# Nanobody mutations at the strand surface of a mycobacterial acylphosphatase

The nanobody studied here covers a surface of *Mycobacteroides abscessus* acylphosphatase built mostly from β-strands, where exposed backbone runs alongside aromatic, aliphatic and charged side chains. All structures and binding effects described below are model predictions, and none is an experimental measurement.

Target sequence: MSPEVRLSAWVHGHVQGVGFRWWVRSRALELGLTGYAANTRDGRVHVVARGTQVACEQLLATLNGGETPGRVDLVVDSWHEPGEPISGFSER

Starting nanobody: DVQLVESGGGLVQPGGSLRLSCAASESIFRFYSMAWYRQGPGEQRELVAVINTRGGTKYADSVKGRFTISRDNAKNMVYLLMSNLRPEDTAVYYCNRYDKEPWGQGTQVTVSS

This is the structural model for those sequences.
Amino acid sequence: MSPEVRLSAWVHGHVQGVGFRWWVRSRALELGLTGYAANTRDGRVHVVARGTQVACEQLLATLNGGETPGRVDLVVDSWHEPGEPISGFSER
Amino acid sequence: DVQLVESGGGLVQPGGSLRLSCAASESIFRFYSMAWYRQGPGEQRELVAVINTRGGTKYADSVKGRFTISRDNAKNMVYLLMSNLRPEDTAVYYCNRYDKEPWGQGTQVTVSS
């Protein structure tokens, strides 16, 4: 069994109202990740992804890669034990 | 298991400099983005600077160009180099893993002539 982790990424920039959460969900599903992408009241998007370390690192690299909708200024990442299982990957 | 100890505060004249230090437990340091916050008298705690696990940084507009956040992964330390200090920078400064419990005791910075 591959060890799983949970990535928590707070995305700063122009990331709300531009299709960012949909794009993140699409990339996460291609990587086999579960979790969610949620708008916050202060204009960030909170991305939570659960899966293998490699898949989560690939998602983080994609968030920083310059090809997202909108504009990403900084991704504030934290890494955790996997926690409760999450079904699917949702926009919130 | 989560321990955060801030130090380096003190009394300084306007225009002066201080370097704050934060010792973090190994269990949180390598896995978290880290941040400095401050809370002035009667004010809410505000984010001052953040550094992600890969060294990327972001600053509050009020300190941009004057403050520098850095991290030393070998020592599990986060620093805030504060330059050209102003009386408005007077506050208790806290380091944290980006707005998560628990908070440390903080370190007082007082800028006064």
């Amino acid at each position: 069994m591959s060890p799983e982790v949970r990535l928590s990424a707070w995305v700063h920039g122009h990331v709300q109202g531009v299709g960012f959460r949909w794009w993140v969900r699409s990339r996460a599903l291609e990587l086999g990740l579960t979790g969610y992408a949620a708008n916050t009241r202060d204009g960030r998007v909170h991305v939570v992804a659960r899966g293998t370390q490699v898949a989560c690192e690939q998602l983080l690299a994609t968030l920083n890669g310059g090809e997202t909708p909108g504009r990403v200024d900084l991704v504030v990442d934290s890494w955790h034990e996997p926690g409760e299982p999450i079904s699917g990957f949702s926009e919130r | 298991d989560v321990q955060l100890v801030e130090s380096g505060g003190g009394l300084v004249q306007p225009g002066g400099s201080l370097r704050l230090s934060c010792a973090a437990s190994e269990s949180i340091f390598r896995f978290y983005s880290m941040a400095w916050y401050r809370q002035g008298p009667g004010e809410q705690r505000e984010l001052v600077a953040v550094i992600n696990t890969r060294g990327g940084t972001k600053y509050a507009d009020s300190v941009k160009g004057r403050f520098t956040i850095s991290r030393d992964n070998a020592k599990n330390m986060v620093y805030l180099l504060m330059s050209n200090l102003r009386p408005e920078d007077t506050a208790v400064y806290y380091c944290n893993r980006y707005d998560k419990e628990p908070w440390g005791q903080g370190t007082q910075v007082t800028v006064s002539s």

Residues are numbered sequentially along each chain, without an antibody numbering scheme. In the starting complex, the nanobody's CDR1 lies along target residues V76 to H80, CDR2 meets H12 and V75 to D77, and CDR3 reaches W10, H12, R44 and V76. Every mutation is in the nanobody. Each mutant is built on and compared with the reference, the best design so far, which is initially the starting sequence.

## 1. R54Q and K58N

The CDR2 double mutant R54Q, K58N ranks lower than the reference. Position 54 only grazes the target with either side chain. K58 rests against target H12, whereas the shorter N58 lies against L74 instead, and the nanobody's Y32 also loses its hydrogen bond to target H80. Leaving H12 may be costly, but the effects of the two mutations cannot be separated.

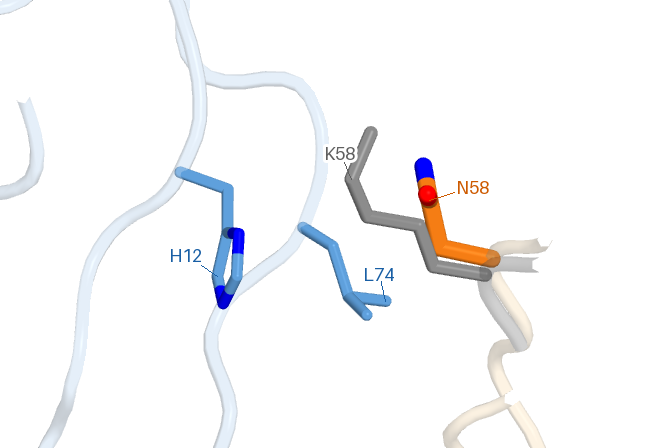
K58N beside target H12 and L74, with the old side chain in gray, the new one in orange and target residues in blue. The close-ups each come from a single predicted structure, whose polar contacts are dashed; the text goes by what most predictions agree on, which may be fewer bonds.

## 2. G56V

With G56V in CDR2, predicted binding is weaker. Glycine brushes target L74, and valine makes no lasting contact. Nearby, V50 and K58 settle against L74, while K58 leaves target H12 and Y32 loses its bond to target H80. Glycine permits backbone conformations that a branched residue resists, so valine may disturb the loop.

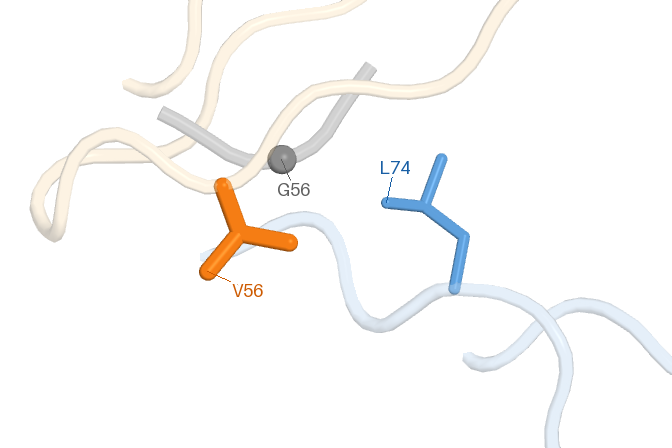
G56V near target L74.

## 3. S33M

S33M, in CDR1, is predicted to bind far worse. Serine sits against target V76 and hydrogen-bonds to both the backbone and side chain of D77, with the two main chains directly paired. The methionine mutant yields no reliable complex. Backbones this close probably leave too little room for a long side chain.

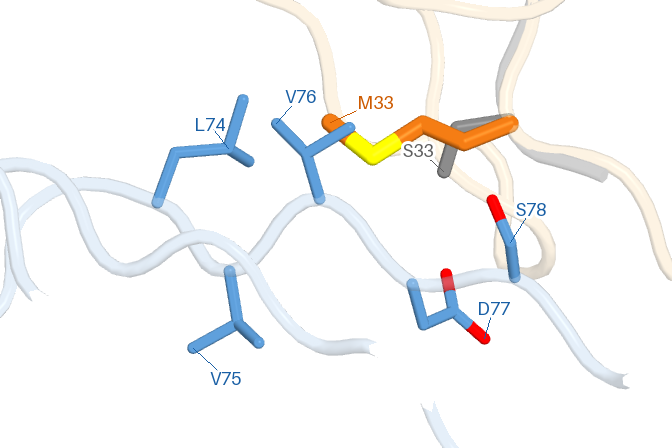
S33M laid onto the earlier design's pose, with target L74 to S78.

## 4. Y32G

Predicted affinity falls with Y32G in CDR1. The tyrosine lies against target S78 and H80 and hydrogen-bonds to the latter, while glycine only skims D77 and S78. A new contact between K58 and target L74 evidently does not compensate. The likely cost is the surface that the ring covered, perhaps together with a more flexible loop.

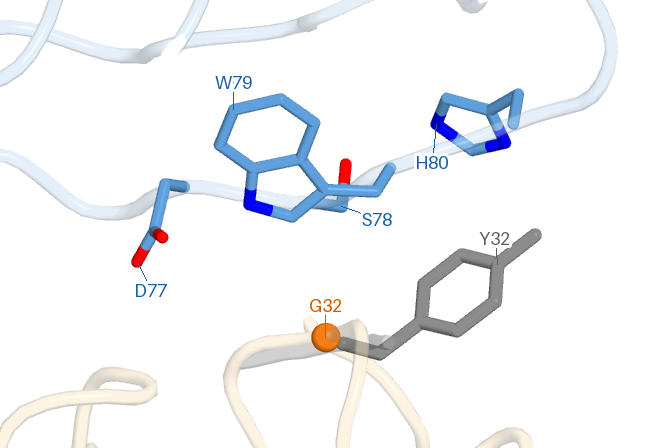
Y32G beside target D77 to H80.

## 5. S33R and V50T

Combining S33R in CDR1 with V50T in CDR2 is computed to be highly unfavorable. Both original residues touch target V76, and the mutant has no dependable placement on the target. Arginine plausibly crowds the backbone pairing with D77, as methionine may, while threonine puts a hydroxyl into a nonpolar contact. Either could contribute.

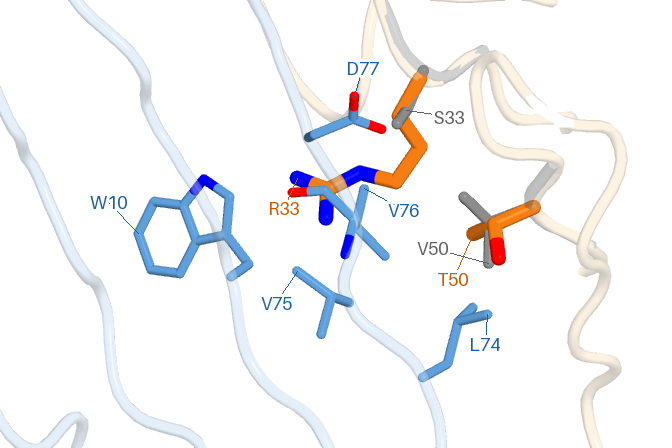
S33R and V50T laid onto the earlier design's pose, with target W10 and L74 to D77.

## 6. Y98L

The CDR3 mutant Y98L ranks far lower. Tyrosine packs against target W10 and V76 and hydrogen-bonds to H12 and R44, linking nonpolar and polar parts of the site. With leucine, the binding mode becomes uncertain. Leucine is hydrophobic too, but lacks the ring and hydroxyl, which suggests that hydrophobicity alone is insufficient here.

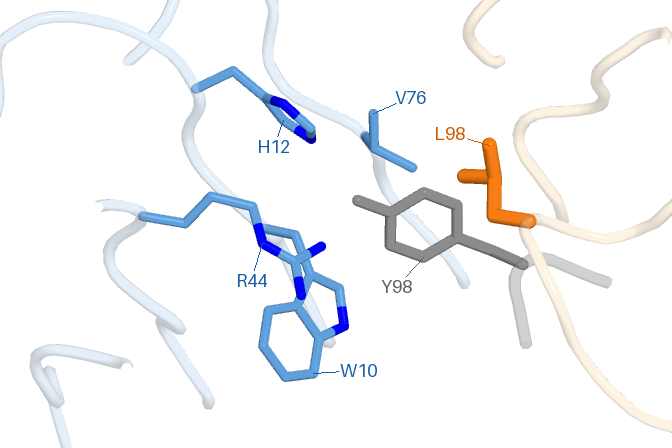
Y98L among target W10, H12, R44 and V76.

## 7. T53S

Predicted binding is much weaker for T53S in CDR2. Threonine hydrogen-bonds to target D77 through its backbone and side chain and also packs against it. Serine retains the hydroxyl, yet no trustworthy complex emerges. The missing methyl group may supply packing and hold the hydroxyl in a useful orientation.

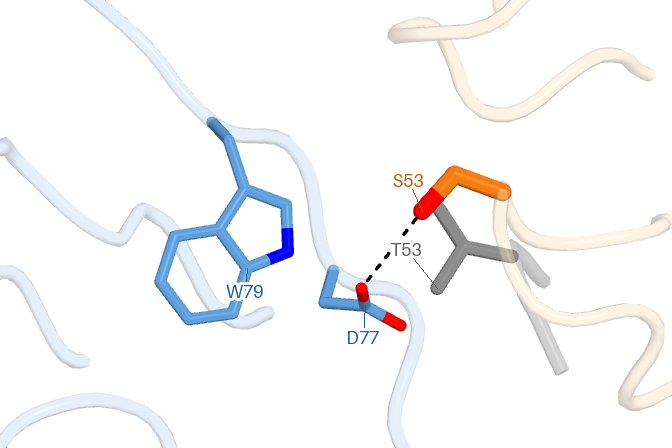
T53S beside target D77 and W79.

## 8. N52Y and Y98K

Together, N52Y in CDR2 and Y98K in CDR3 are predicted to bind far worse. In the reference, N52 hydrogen-bonds to the backbone of target V75, and Y98 bridges W10, H12, R44 and V76. The mutant cannot be positioned with confidence. Losing Y98 could suffice, given the leucine result, and lysine brings a positive charge near target R44. The effect of N52Y alone remains unknown.

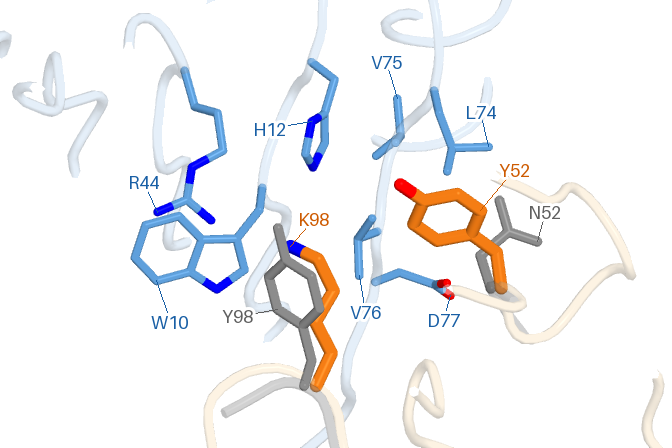
N52Y and Y98K laid onto the earlier design's pose, with target W10, H12, R44 and L74 to D77.

## 9. D99E

D99E in CDR3 ranks far higher and becomes the reference. Aspartate has no persistent contact with the target, whereas glutamate lies against target W10 and forms a salt bridge with R44. The charge is unchanged, so the extra methylene probably supplies the necessary reach. The gain comes despite the loss of Y32's hydrogen bond to target H80, suggesting that this bond is dispensable.

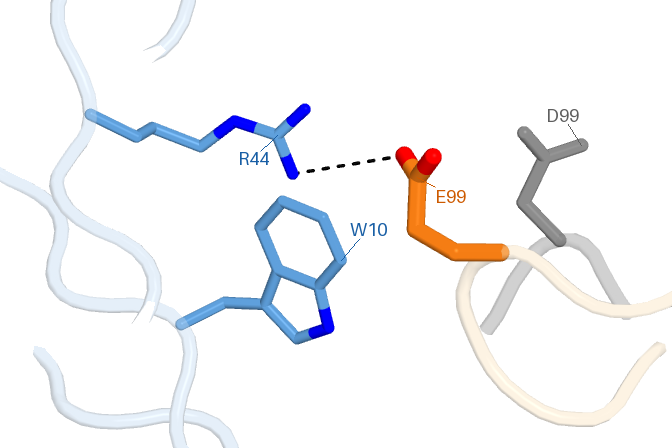
D99E beside target W10 and R44.

## 10. K58L and K100E

With K58L in CDR2 and K100E in CDR3, predicted affinity rises, and both mutations are carried forward. Lysine 58 contacts target H12, while leucine covers both H12 and L74, a natural fit for a branched hydrocarbon. Position 100 goes from no stable contact to a glancing one with target H80. The contacts point toward leucine, although the charge reversal may also contribute.

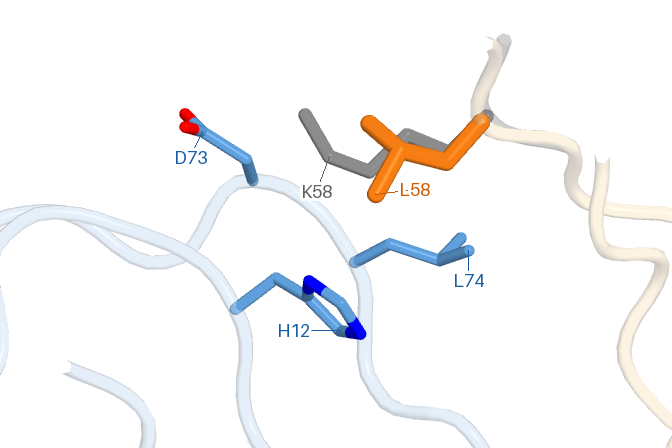
K58L beside target H12, D73 and L74.

## 11. L58V

Shortening the CDR2 leucine through L58V is computed to be unfavorable. Valine keeps the contact with target L74 but no longer reaches H12, and S33 loses a hydrogen bond to target D77. As with asparagine earlier, touching L74 alone seems to be a poor substitute for reaching H12.

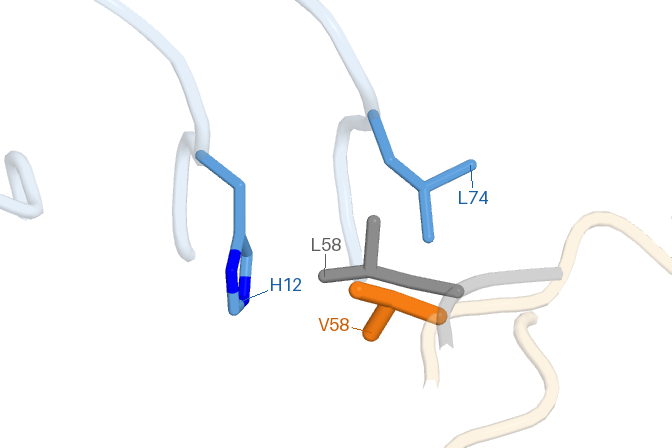
L58V beside target H12 and L74.

## 12. V50H

V50H in CDR2 ranks far below the reference. Valine makes a compact nonpolar contact with target V76, and histidine leaves the complex without a well-defined arrangement. A larger, polar ring is probably hard to accommodate against this hydrophobic side chain.

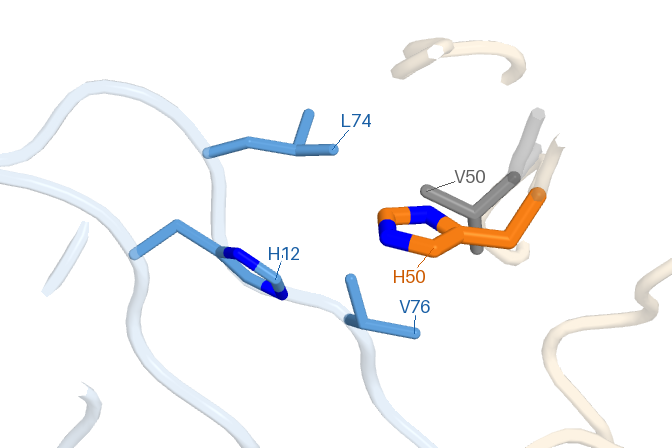
V50H near target H12, L74 and V76.

## 13. F31M

Predicted binding is essentially unchanged by F31M in CDR1, and the reference keeps phenylalanine. Both residues lie against target W79 and share a main-chain hydrogen bond with it. That bond requires no particular side chain, and methionine apparently covers the indole about as well as an aromatic ring does.

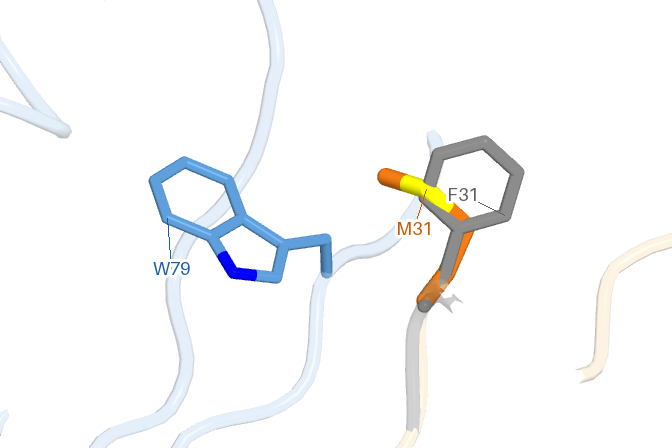
F31M against target W79.

## 14. E99F

Predicted affinity falls when CDR3 carries E99F. Phenylalanine preserves the packing against target W10 but cannot form the salt bridge with R44. Taken with the aspartate result, this suggests that the position benefits from a negative charge on a side chain long enough to deliver it.

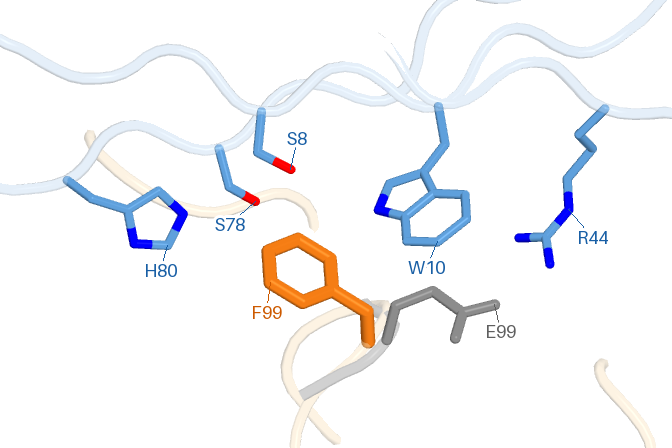
E99F among target S8, W10, R44, S78 and H80.

## 15. T53S on the current reference

T53S, now combined with K58L, D99E and K100E, is again predicted to bind far worse. This time the contacts can be read: serine keeps a hydrogen bond to target D77 but loses threonine's backbone bond and packing, and S33 also loses a bond to D77. This supports the inference that threonine's methyl group helps organize the contacts around the aspartate.

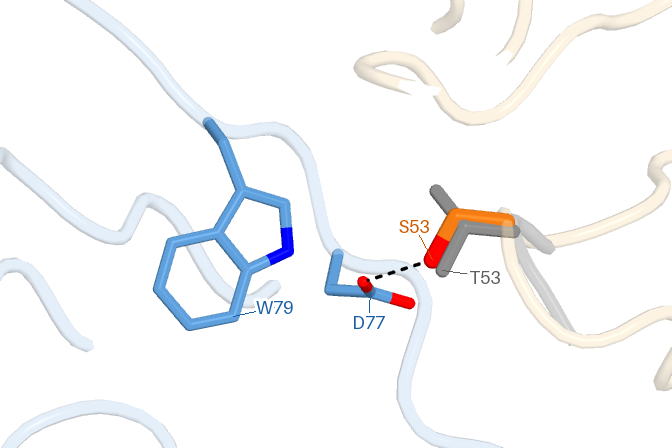
T53S beside target D77 and W79.

## 16. N52I

N52I in CDR2 ranks about level with the reference and is not retained. Asparagine's hydrogen bond to the backbone of target V75 gives way to packing against L74 and V76, while S33 and the T53 backbone each lose a bond to target D77. The added hydrophobic contact appears roughly to offset the polar losses.

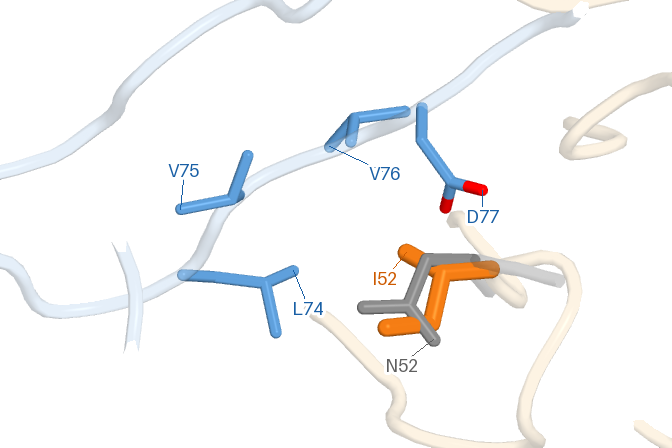
N52I beside target L74 to D77.

## 17. T53H

For T53H in CDR2, predicted binding is weaker. Histidine still packs against and hydrogen-bonds to target D77, though no longer through its own backbone. R54 gains a salt bridge to D77, and V50 and N52 gain contacts with target L74 and V76, respectively. However, F31 loses its hold on target W79, and Y32 leaves S78. The larger ring seems to favor CDR2 contacts at the expense of CDR1.

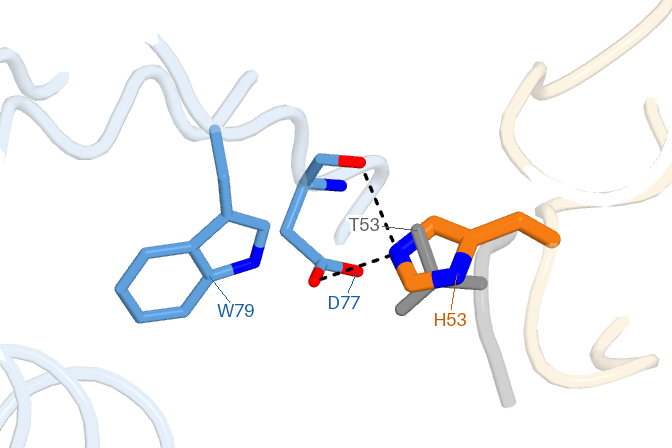
T53H beside target D77 and W79.

## 18. S33G

S33G in CDR1 is computed to be favorable and becomes the reference. Glycine gives up serine's side-chain bonds to target D77 and its contact with V76, but retains the main-chain bonds to D77 and S78. Meanwhile N52 comes to rest against target V76. Consistent with the methionine and arginine mutants, space may matter more here than a hydroxyl.

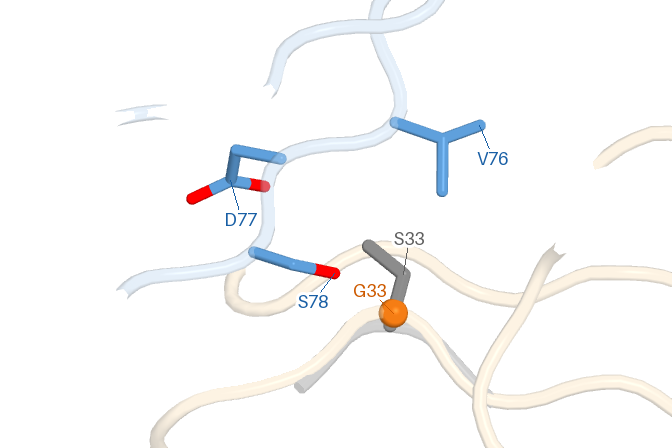
S33G beside target V76, D77 and S78.

## 19. N52F and R54H

The CDR2 pair N52F, R54H ranks far lower. In the reference, N52 bonds to the backbone of target V75 and touches V76, while R54 only brushes the helix residue L60. No credible complex is obtained for the mutant. Since isoleucine is tolerated at 52, an aromatic ring may simply be too bulky, though neither ring at this position is tested alone.

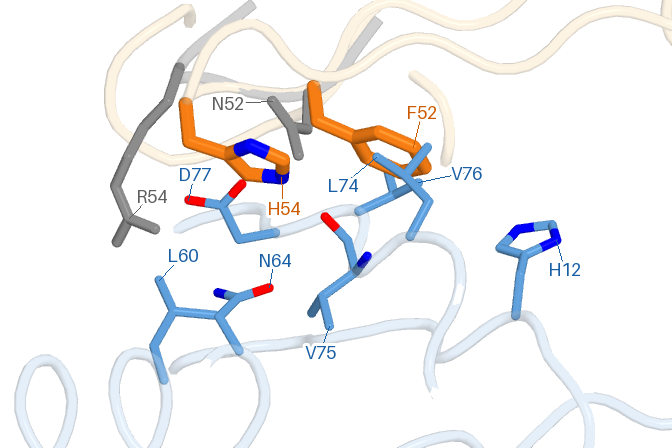
N52F and R54H laid onto the earlier design's pose, with target H12, L60, N64 and L74 to D77.

## The resulting design and the requirements of the site

The best design carries S33G, K58L, D99E and K100E. It ranks far higher than the starting nanobody, and its interface is predicted with confidence.

Final nanobody: DVQLVESGGGLVQPGGSLRLSCAASESIFRFYGMAWYRQGPGEQRELVAVINTRGGTLYADSVKGRFTISRDNAKNMVYLLMSNLRPEDTAVYYCNRYEEEPWGQGTQVTVSS

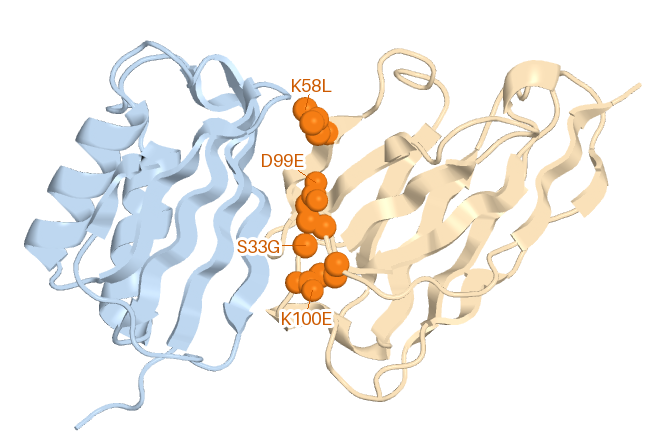
The final complex, with the target in pale blue, the nanobody in pale orange and side chains that differ from the start as orange spheres.

The predictions favor a binder that pairs its CDR1 backbone with the target strand from D77 to W79. This calls for a very small residue at binder position 33, preferably glycine, with tyrosine at 32 covering target S78 and H80, and phenylalanine or methionine at 31 against target W79.

In CDR2, they favor threonine at 53 to engage target D77, a compact valine at 50 against target V76, and asparagine or isoleucine at 52. Leucine at 58 spans target H12 and L74, and glycine is preferred to valine at 56. In CDR3, tyrosine at 98 ties together target W10, H12, R44 and V76, while glutamate at 99 combines packing on W10 with a salt bridge to R44. The separate value of E100 is unresolved.

The changes to avoid are long side chains at binder position 33, histidine at 50 and probably aromatic rings at 52. The predictions also disfavor replacing T53 or Y98, removing the ring at 32, shortening 58, and giving up either length or negative charge at 99.